# Fitting a nanobody to a phage head-tail adaptor

A tryptophan stands out on one strand of the target, a phage head-tail adaptor from Corynebacterium. It sits between a histidine and an arginine, and the loop that follows carries a phenylalanine and leads into a leucine. The starting nanobody meets this stretch with its three binding loops, CDR1 to CDR3, and part of its framework.

The target sequence: MIFTERITILRARIVDGEYGGKEEDWTNPVEIPVTFPVSVQPVGSEETESAASHQVSDKWRVFSEPPNLIEELRPTDRVRVDTWGGIELDVAARPLHWRTEFLAHTECDLEVIRGARRN

The starting nanobody: QVQLVESGGGSVQAGGSLRLSCVASGDTFSIRIYGWFRQAPGKEREGVAALVLSVGYTYYADSVKGRFTVSLDNAKNTVYLQMNSLKPEDTALYYCAAITEYNELGGVVEGFDYWGQGTQVTVSA

All structures and binding outcomes here are computed predictions, not measurements. Residues are numbered sequentially along each chain, without an antibody numbering scheme. Every substitution is in the binder, and each mutant is compared with the parent sequence, the best design up to that point.

## 1. Gly107 to Trp

Gly107 in CDR3 makes a backbone hydrogen bond with the target's His97. What is the expected affinity change when it becomes Trp?

A large decrease. The mutant cannot be placed reliably on the target. With the backbones so close, there is probably no room for an indole ring. The starting design remains the parent sequence.

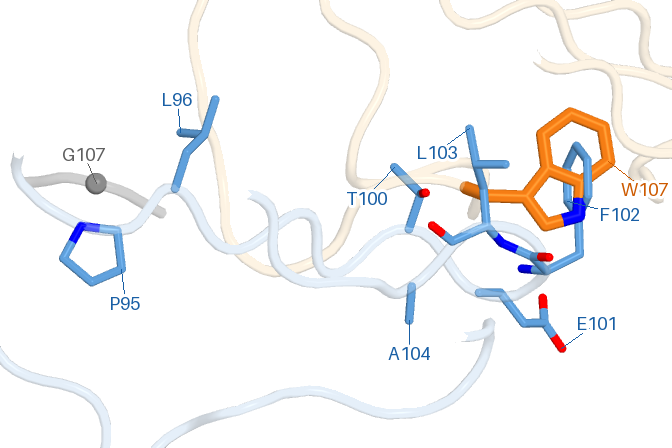
Gly107 to Trp, laid onto the earlier pose near target Pro95, Leu96 and Thr100, with the old side chain gray, the new one orange and target residues blue. Each close-up shows one of several predicted models, with close polar atoms joined by dashes; the discussion ignores those that don't recur across predictions.

## 2. Val52 to Phe and Tyr57 to Arg

In CDR2, Val52 rests against the target's Leu103, and Tyr57 against its Phe3 and Pro66. Is changing them to Phe and Arg an upgrade for binding?

No, it is a predicted downgrade. The modelled pose is too uncertain to show new contacts. Phe may crowd the leucine, or charged Arg may suit the nonpolar patch poorly. Neither is kept.

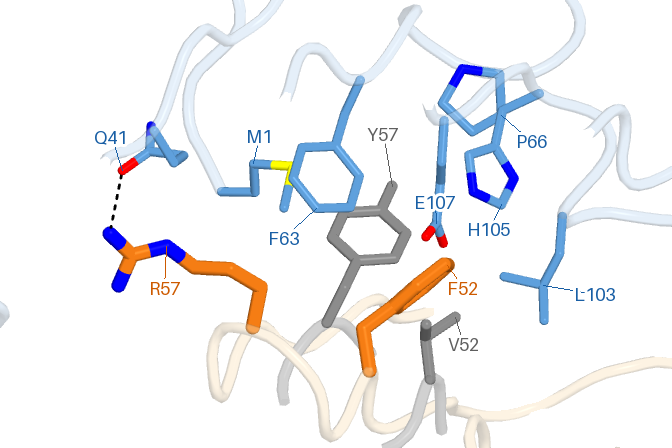
Val52 to Phe and Tyr57 to Arg, with target Phe63, Pro66, Leu103 and His105.

## 3. Val52 to Ile and Gly111 to Ser

Val52 touches the target's Leu103, while Gly111 in CDR3 only grazes its Thr100. Would Ile and Ser here be a step backward?

No, a predicted step forward. Ile52 keeps the Leu103 contact and also reaches the target's His105, while Ser111 stays marginal. An extra carbon plausibly fills spare space, though the two effects are not separated. Both substitutions enter the parent sequence.

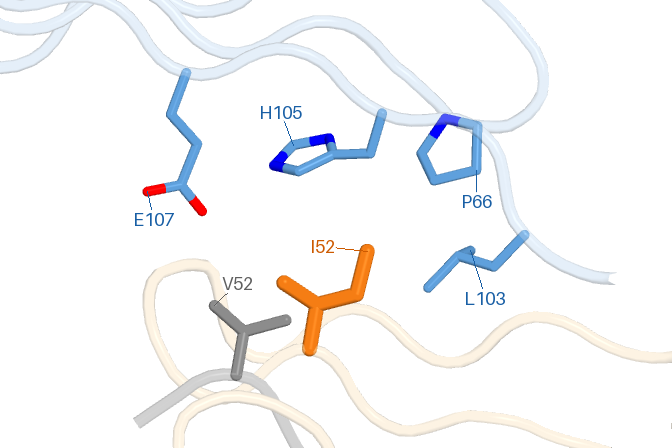
Val52 to Ile, with target Pro66, Leu103, His105 and Glu107.

## 4. Gly106 to Arg

Gly106 in CDR3 brushes the target's Arg94. How is affinity expected to change with Arg in its place?

It decreases. Arg106 also just skims Arg94, so the contacts offer little explanation. Neighboring positive charges or lost loop flexibility could contribute. The parent sequence stands.

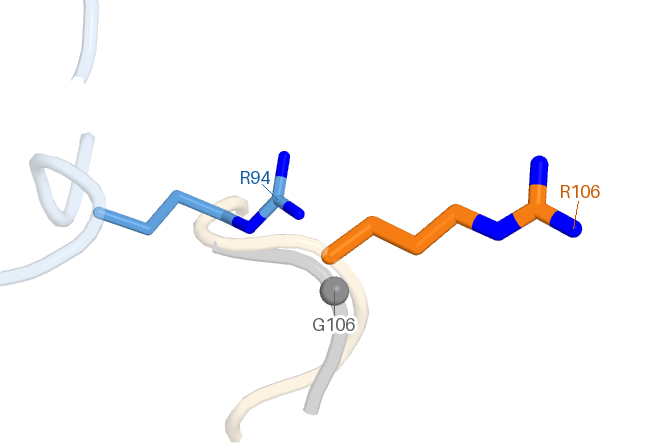
Gly106 to Arg, with target Arg94.

## 5. Gly107 to Ser and Ser111 to Gly

Gly107 bonds to the backbone of the target's His97, and Ser111 lies at the fringe of its Thr100. Is swapping these two residues an upgrade?

No, the prediction is a downgrade. Ser107 keeps the backbone bond and adds contact with the target's Arg94, while Gly111 remains peripheral. Position 107 may need glycine's backbone freedom, but losing Ser111 could also matter. The mutant is dropped.

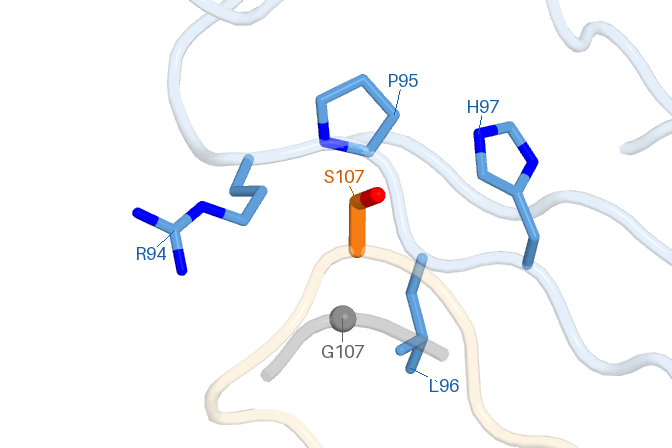
Gly107 to Ser, with target Arg94, Pro95, Leu96 and His97.

## 6. Gly107 to Asn and Glu110 to Asp

Gly107 pairs with the target's His97, and nearby Glu110 lightly touches its Arg99 and Thr100. Would Asn and Asp set the binder back?

Yes, predicted binding worsens. Both positions keep their contacts, and the binder's Ser54 even gains one with the target's Phe63. The contacts do not explain the loss, though it fits a preference for glycine at 107. Neither substitution is retained.

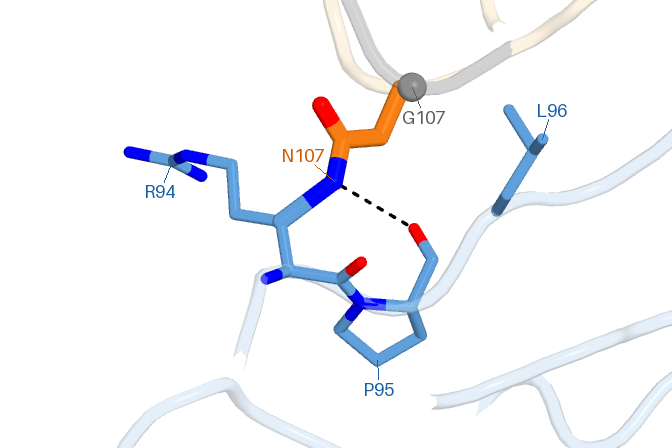
Gly107 to Asn, with target Arg94, Pro95 and Leu96.

## 7. Glu104 to Ser

Glu104 in CDR3 lies against the target's Leu96. What affinity change is expected from Ser?

None to speak of. Ser104 touches the same leucine, which suggests that this contact needs neither length nor charge. The parent sequence keeps Glu104.

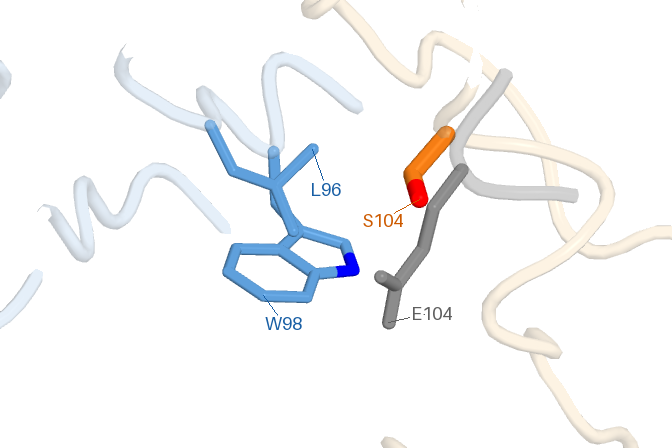
Glu104 to Ser, with target Leu96 and Trp98.

## 8. Arg32 to Lys and Phe112 to Val

Arg32 in CDR1 leans on the target's Trp98 and forms a salt bridge with its Glu107. Phe112 in CDR3 covers the target's Thr100. Do Lys and Val make an upgrade?

No, a computed downgrade. Lys32 still meets Trp98 but loses the salt bridge, and Val112 makes no lasting contact. Both replacements have less reach, and either could be responsible. The parent sequence is unchanged.

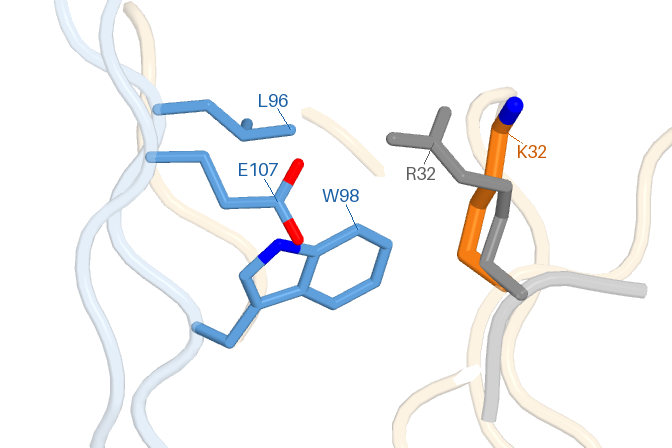
Arg32 to Lys, with target Leu96, Trp98 and Glu107.

## 9. Tyr59 to Trp and Phe112 to Gln

Tyr59 in CDR2 spans the target's Pro66, Phe102 and Leu103, while Phe112 sits on its Thr100. Would Trp and Gln be a step backward?

Yes, modelled binding weakens. Trp59 retains only Leu103, and Gln112 has no stable partner. Contacts rearrange elsewhere, and the binder's Val109 loses its backbone bond to the target's Arg99. The larger ring may fit poorly at 59, and 112 may need an aromatic face. Both are discarded.

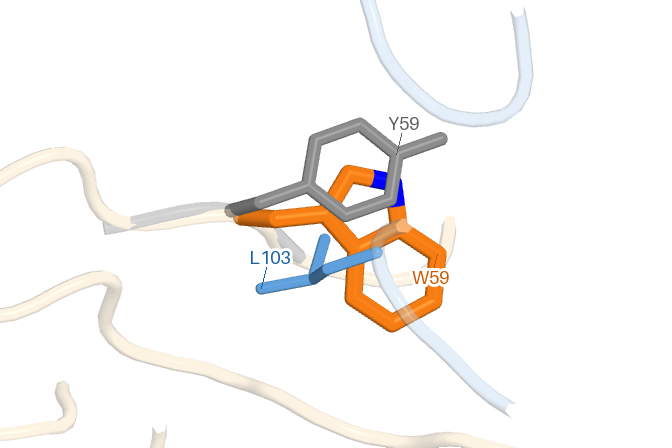
Tyr59 to Trp, with target Leu103 and the old binder laid onto the new pose.

## 10. Gly106 to Arg and Phe112 to Trp

Gly106 grazes the target's Arg94, and Phe112 contacts its Thr100. What is the expected affinity change with Arg and Trp together?

An increase. Trp112 lies against the target's Thr100 and Leu103 and hydrogen bonds to Thr100 and the backbone of Glu101. That target glutamate also gains a contact with framework Phe37 and a salt bridge with framework Arg45. Arg106 remains marginal and was unfavorable alone, so the gain probably comes from Trp112, which combines a broad ring with a hydrogen bond donor. Both substitutions are carried forward.

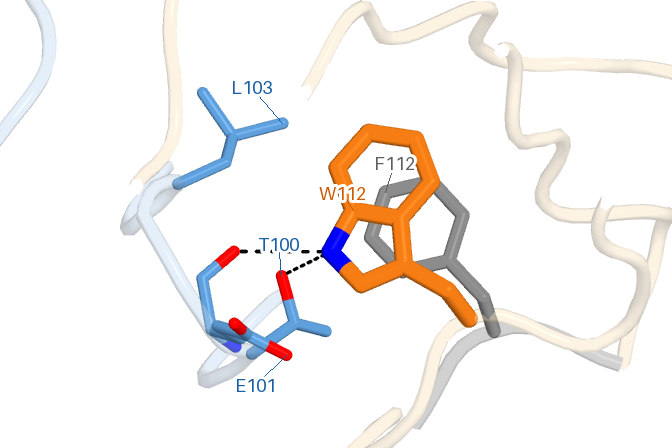
Phe112 to Trp, with target Thr100, Glu101 and Leu103.

## 11. Val55 to Pro

Val55 in CDR2 nestles against the target's Phe63. Is Pro an upgrade over the parent sequence?

No, it is expected to be a downgrade. Pro55 still touches Phe63, but the binder's Ser54 loses its hydrogen bond to the target's Glu107, and its Ala50 loses contact with Leu103. Proline's rigid backbone probably distorts the loop. Val55 stays.

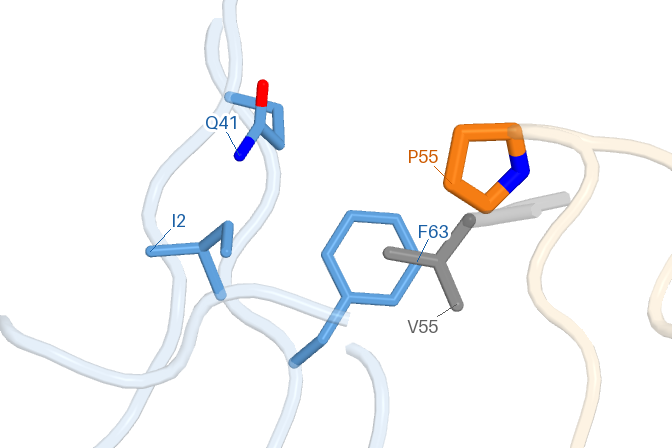
Val55 to Pro, with target Ile2, Gln41 and Phe63.

## 12. Tyr59 to Arg and Val109 to Gln

Tyr59 now contacts the target's Pro66, Pro67 and Phe102. Val109 in CDR3 rests on the target's Trp98 and bonds to the backbone of His97 and Arg99. Would Arg and Gln be a step backward?

Yes, predicted binding suffers. The pose shifts, and Arg59 trades the prolines for the target's Leu103 and a hydrogen bond to the Phe102 backbone. Gln109 only skims the target, and both it and Gly107 lose their backbone pairing. Losing that strand-like attachment is a plausible cause, though neither substitution is isolated. The mutant is set aside.

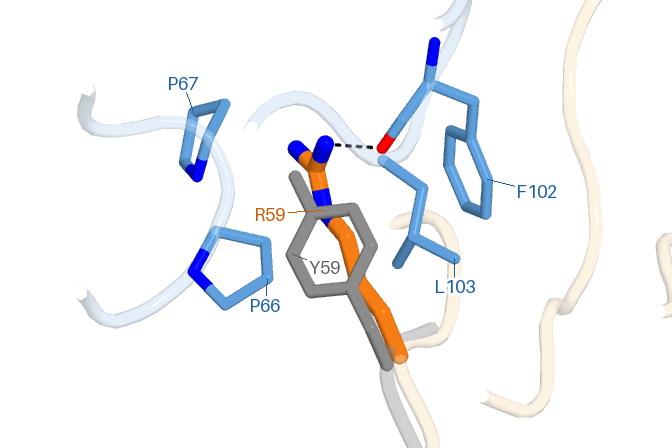
Tyr59 to Arg, with target Pro66, Pro67, Phe102 and Leu103.

## 13. Ile99 to Thr

Ile99 in CDR3 presses against the target's Trp98. Which way is affinity expected to move with Thr?

It increases. Thr99 keeps the contact, the binder's Glu101 settles against the target's Leu96 and Trp98, and Tyr59 regains the target's Leu103. The binder's Leu105 gives up a hydrogen bond to Arg94. A smaller branched side chain may let its neighbors sit closer. Thr99 joins the parent sequence.

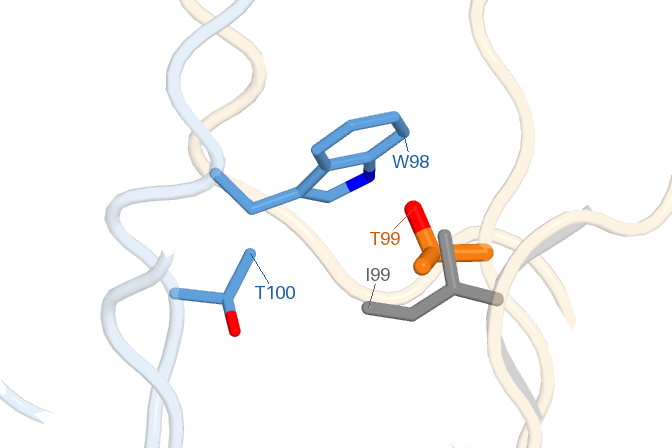
Ile99 to Thr, with target Trp98 and Thr100.

## 14. Arg32 to Glu and Glu110 to Lys

Arg32 lies along the target's Trp98, and Glu110 brushes its Arg99 and Thr100. Is reversing both charges an upgrade?

No, it is a large predicted downgrade. Lys110 gains a backbone bond with the target's Arg99, but Glu32 loses hold of Trp98. The binder's Glu101 also leaves Trp98, and its Glu104 loses a salt bridge with the target's Arg94. Each new charge may be repelled, Glu32 by the target's Glu107 and Lys110 by Arg99. Neither is kept.

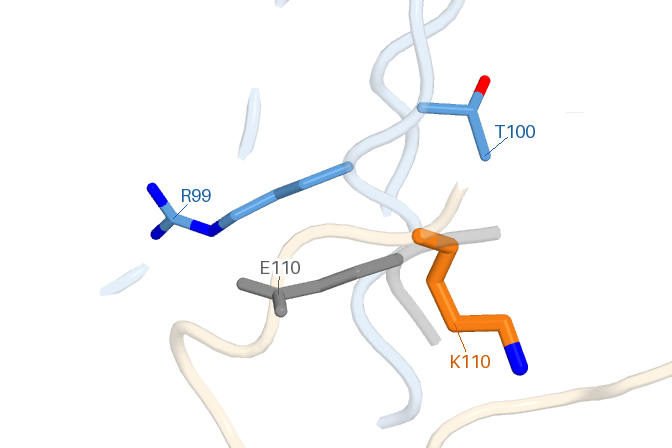
Glu110 to Lys, with target Arg99 and Thr100.

## 15. Tyr57 to Phe and Ser111 to Leu

Tyr57 touches the target's Ile2, Phe3 and Pro66, while Ser111 grazes its Thr100. Would Phe and Leu be a step backward?

Yes, predicted binding worsens sharply. Phe57 holds only Pro66, Leu111 makes no steady contact, and the binder's Glu101 leaves the target's Leu96 and Trp98. The tyrosine hydroxyl may help seat the ring, or bulky Leu may disturb CDR3. The parent sequence stands.

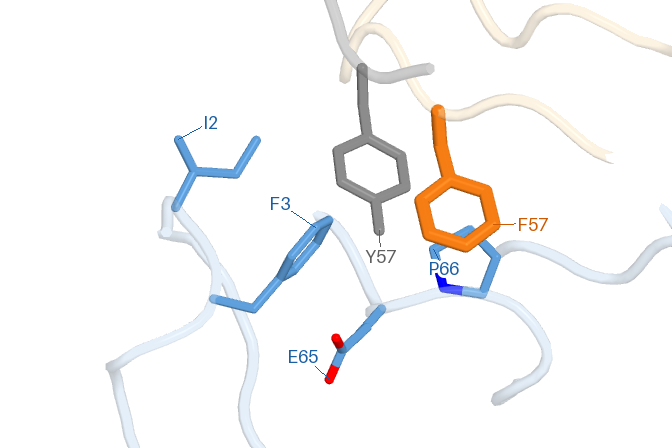
Tyr57 to Phe, with target Ile2, Phe3, Glu65 and Pro66.

## 16. Ile52 to Tyr and Val109 to Trp

Ile52 contacts the target's Leu103 and His105. Val109 touches the target's Trp98 and pairs with the backbone on either side. What affinity change is expected from Tyr and Trp?

A large decrease. Tyr52 keeps its contacts and adds a hydrogen bond to His105, but Trp109 loses the backbone pairing while still touching Trp98. The binder's Tyr57 also slips off the target's Ile2 and Pro66. Either large ring may wedge the surfaces apart, and both are rejected.

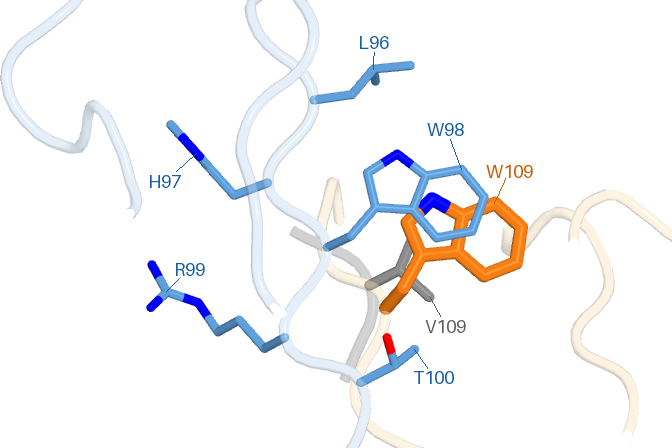
Val109 to Trp, with target Leu96, His97, Trp98, Arg99 and Thr100.

## The resulting design

The best design is mutant 13, which carries Val52 to Ile, Ile99 to Thr, Gly106 to Arg, Gly111 to Ser and Phe112 to Trp. It is predicted to bind far better than the start, with a confidently modelled interface.

Its sequence: QVQLVESGGGSVQAGGSLRLSCVASGDTFSIRIYGWFRQAPGKEREGVAALILSVGYTYYADSVKGRFTVSLDNAKNTVYLQMNSLKPEDTALYYCAATTEYNELRGVVESWDYWGQGTQVTVSA

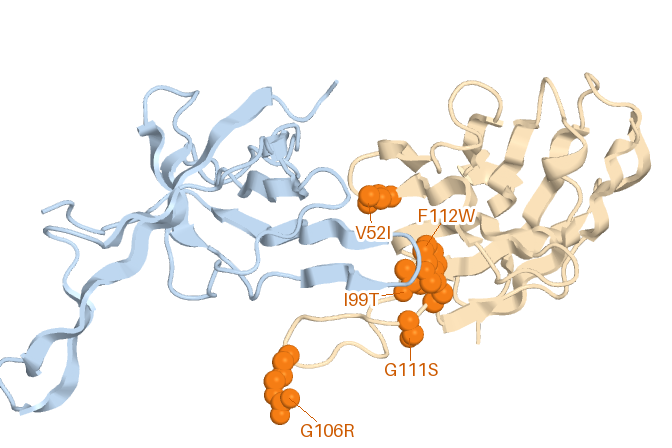
The whole final complex, with the target pale blue, the binder pale orange and side chains that differ from the start as orange spheres.

## What this target wants from a binder

The predictions favor a CDR3 that pairs with the target's backbone at His97 and Arg99, using glycine at binder position 107 and compact valine at 109. Around the target's Trp98, they favor Arg32, Ile33 and a small Thr99. The target's Thr100 and Glu101 suit a large aromatic that donates hydrogen bonds, Trp112, supported by framework Phe37 and Arg45.

In CDR2, the predictions favor medium aliphatic Ile52 against the target's Leu103 and His105, Val55 against Phe63, and tyrosines at 57 and 59 over the patch formed by Phe3, Pro66 and Phe102. Binder position 104 tolerates serine, and Arg106 shows no benefit of its own.

The clearest things to avoid are bulk at 107 and proline at 55. Evidence from paired substitutions also argues against aromatics at 52, larger residues at 109 or 111, nonaromatic residues at 112, replacing either CDR2 tyrosine, and reversing the charges at 32 and 110. Above all, the predictions favor added contacts that leave the backbone pairing intact.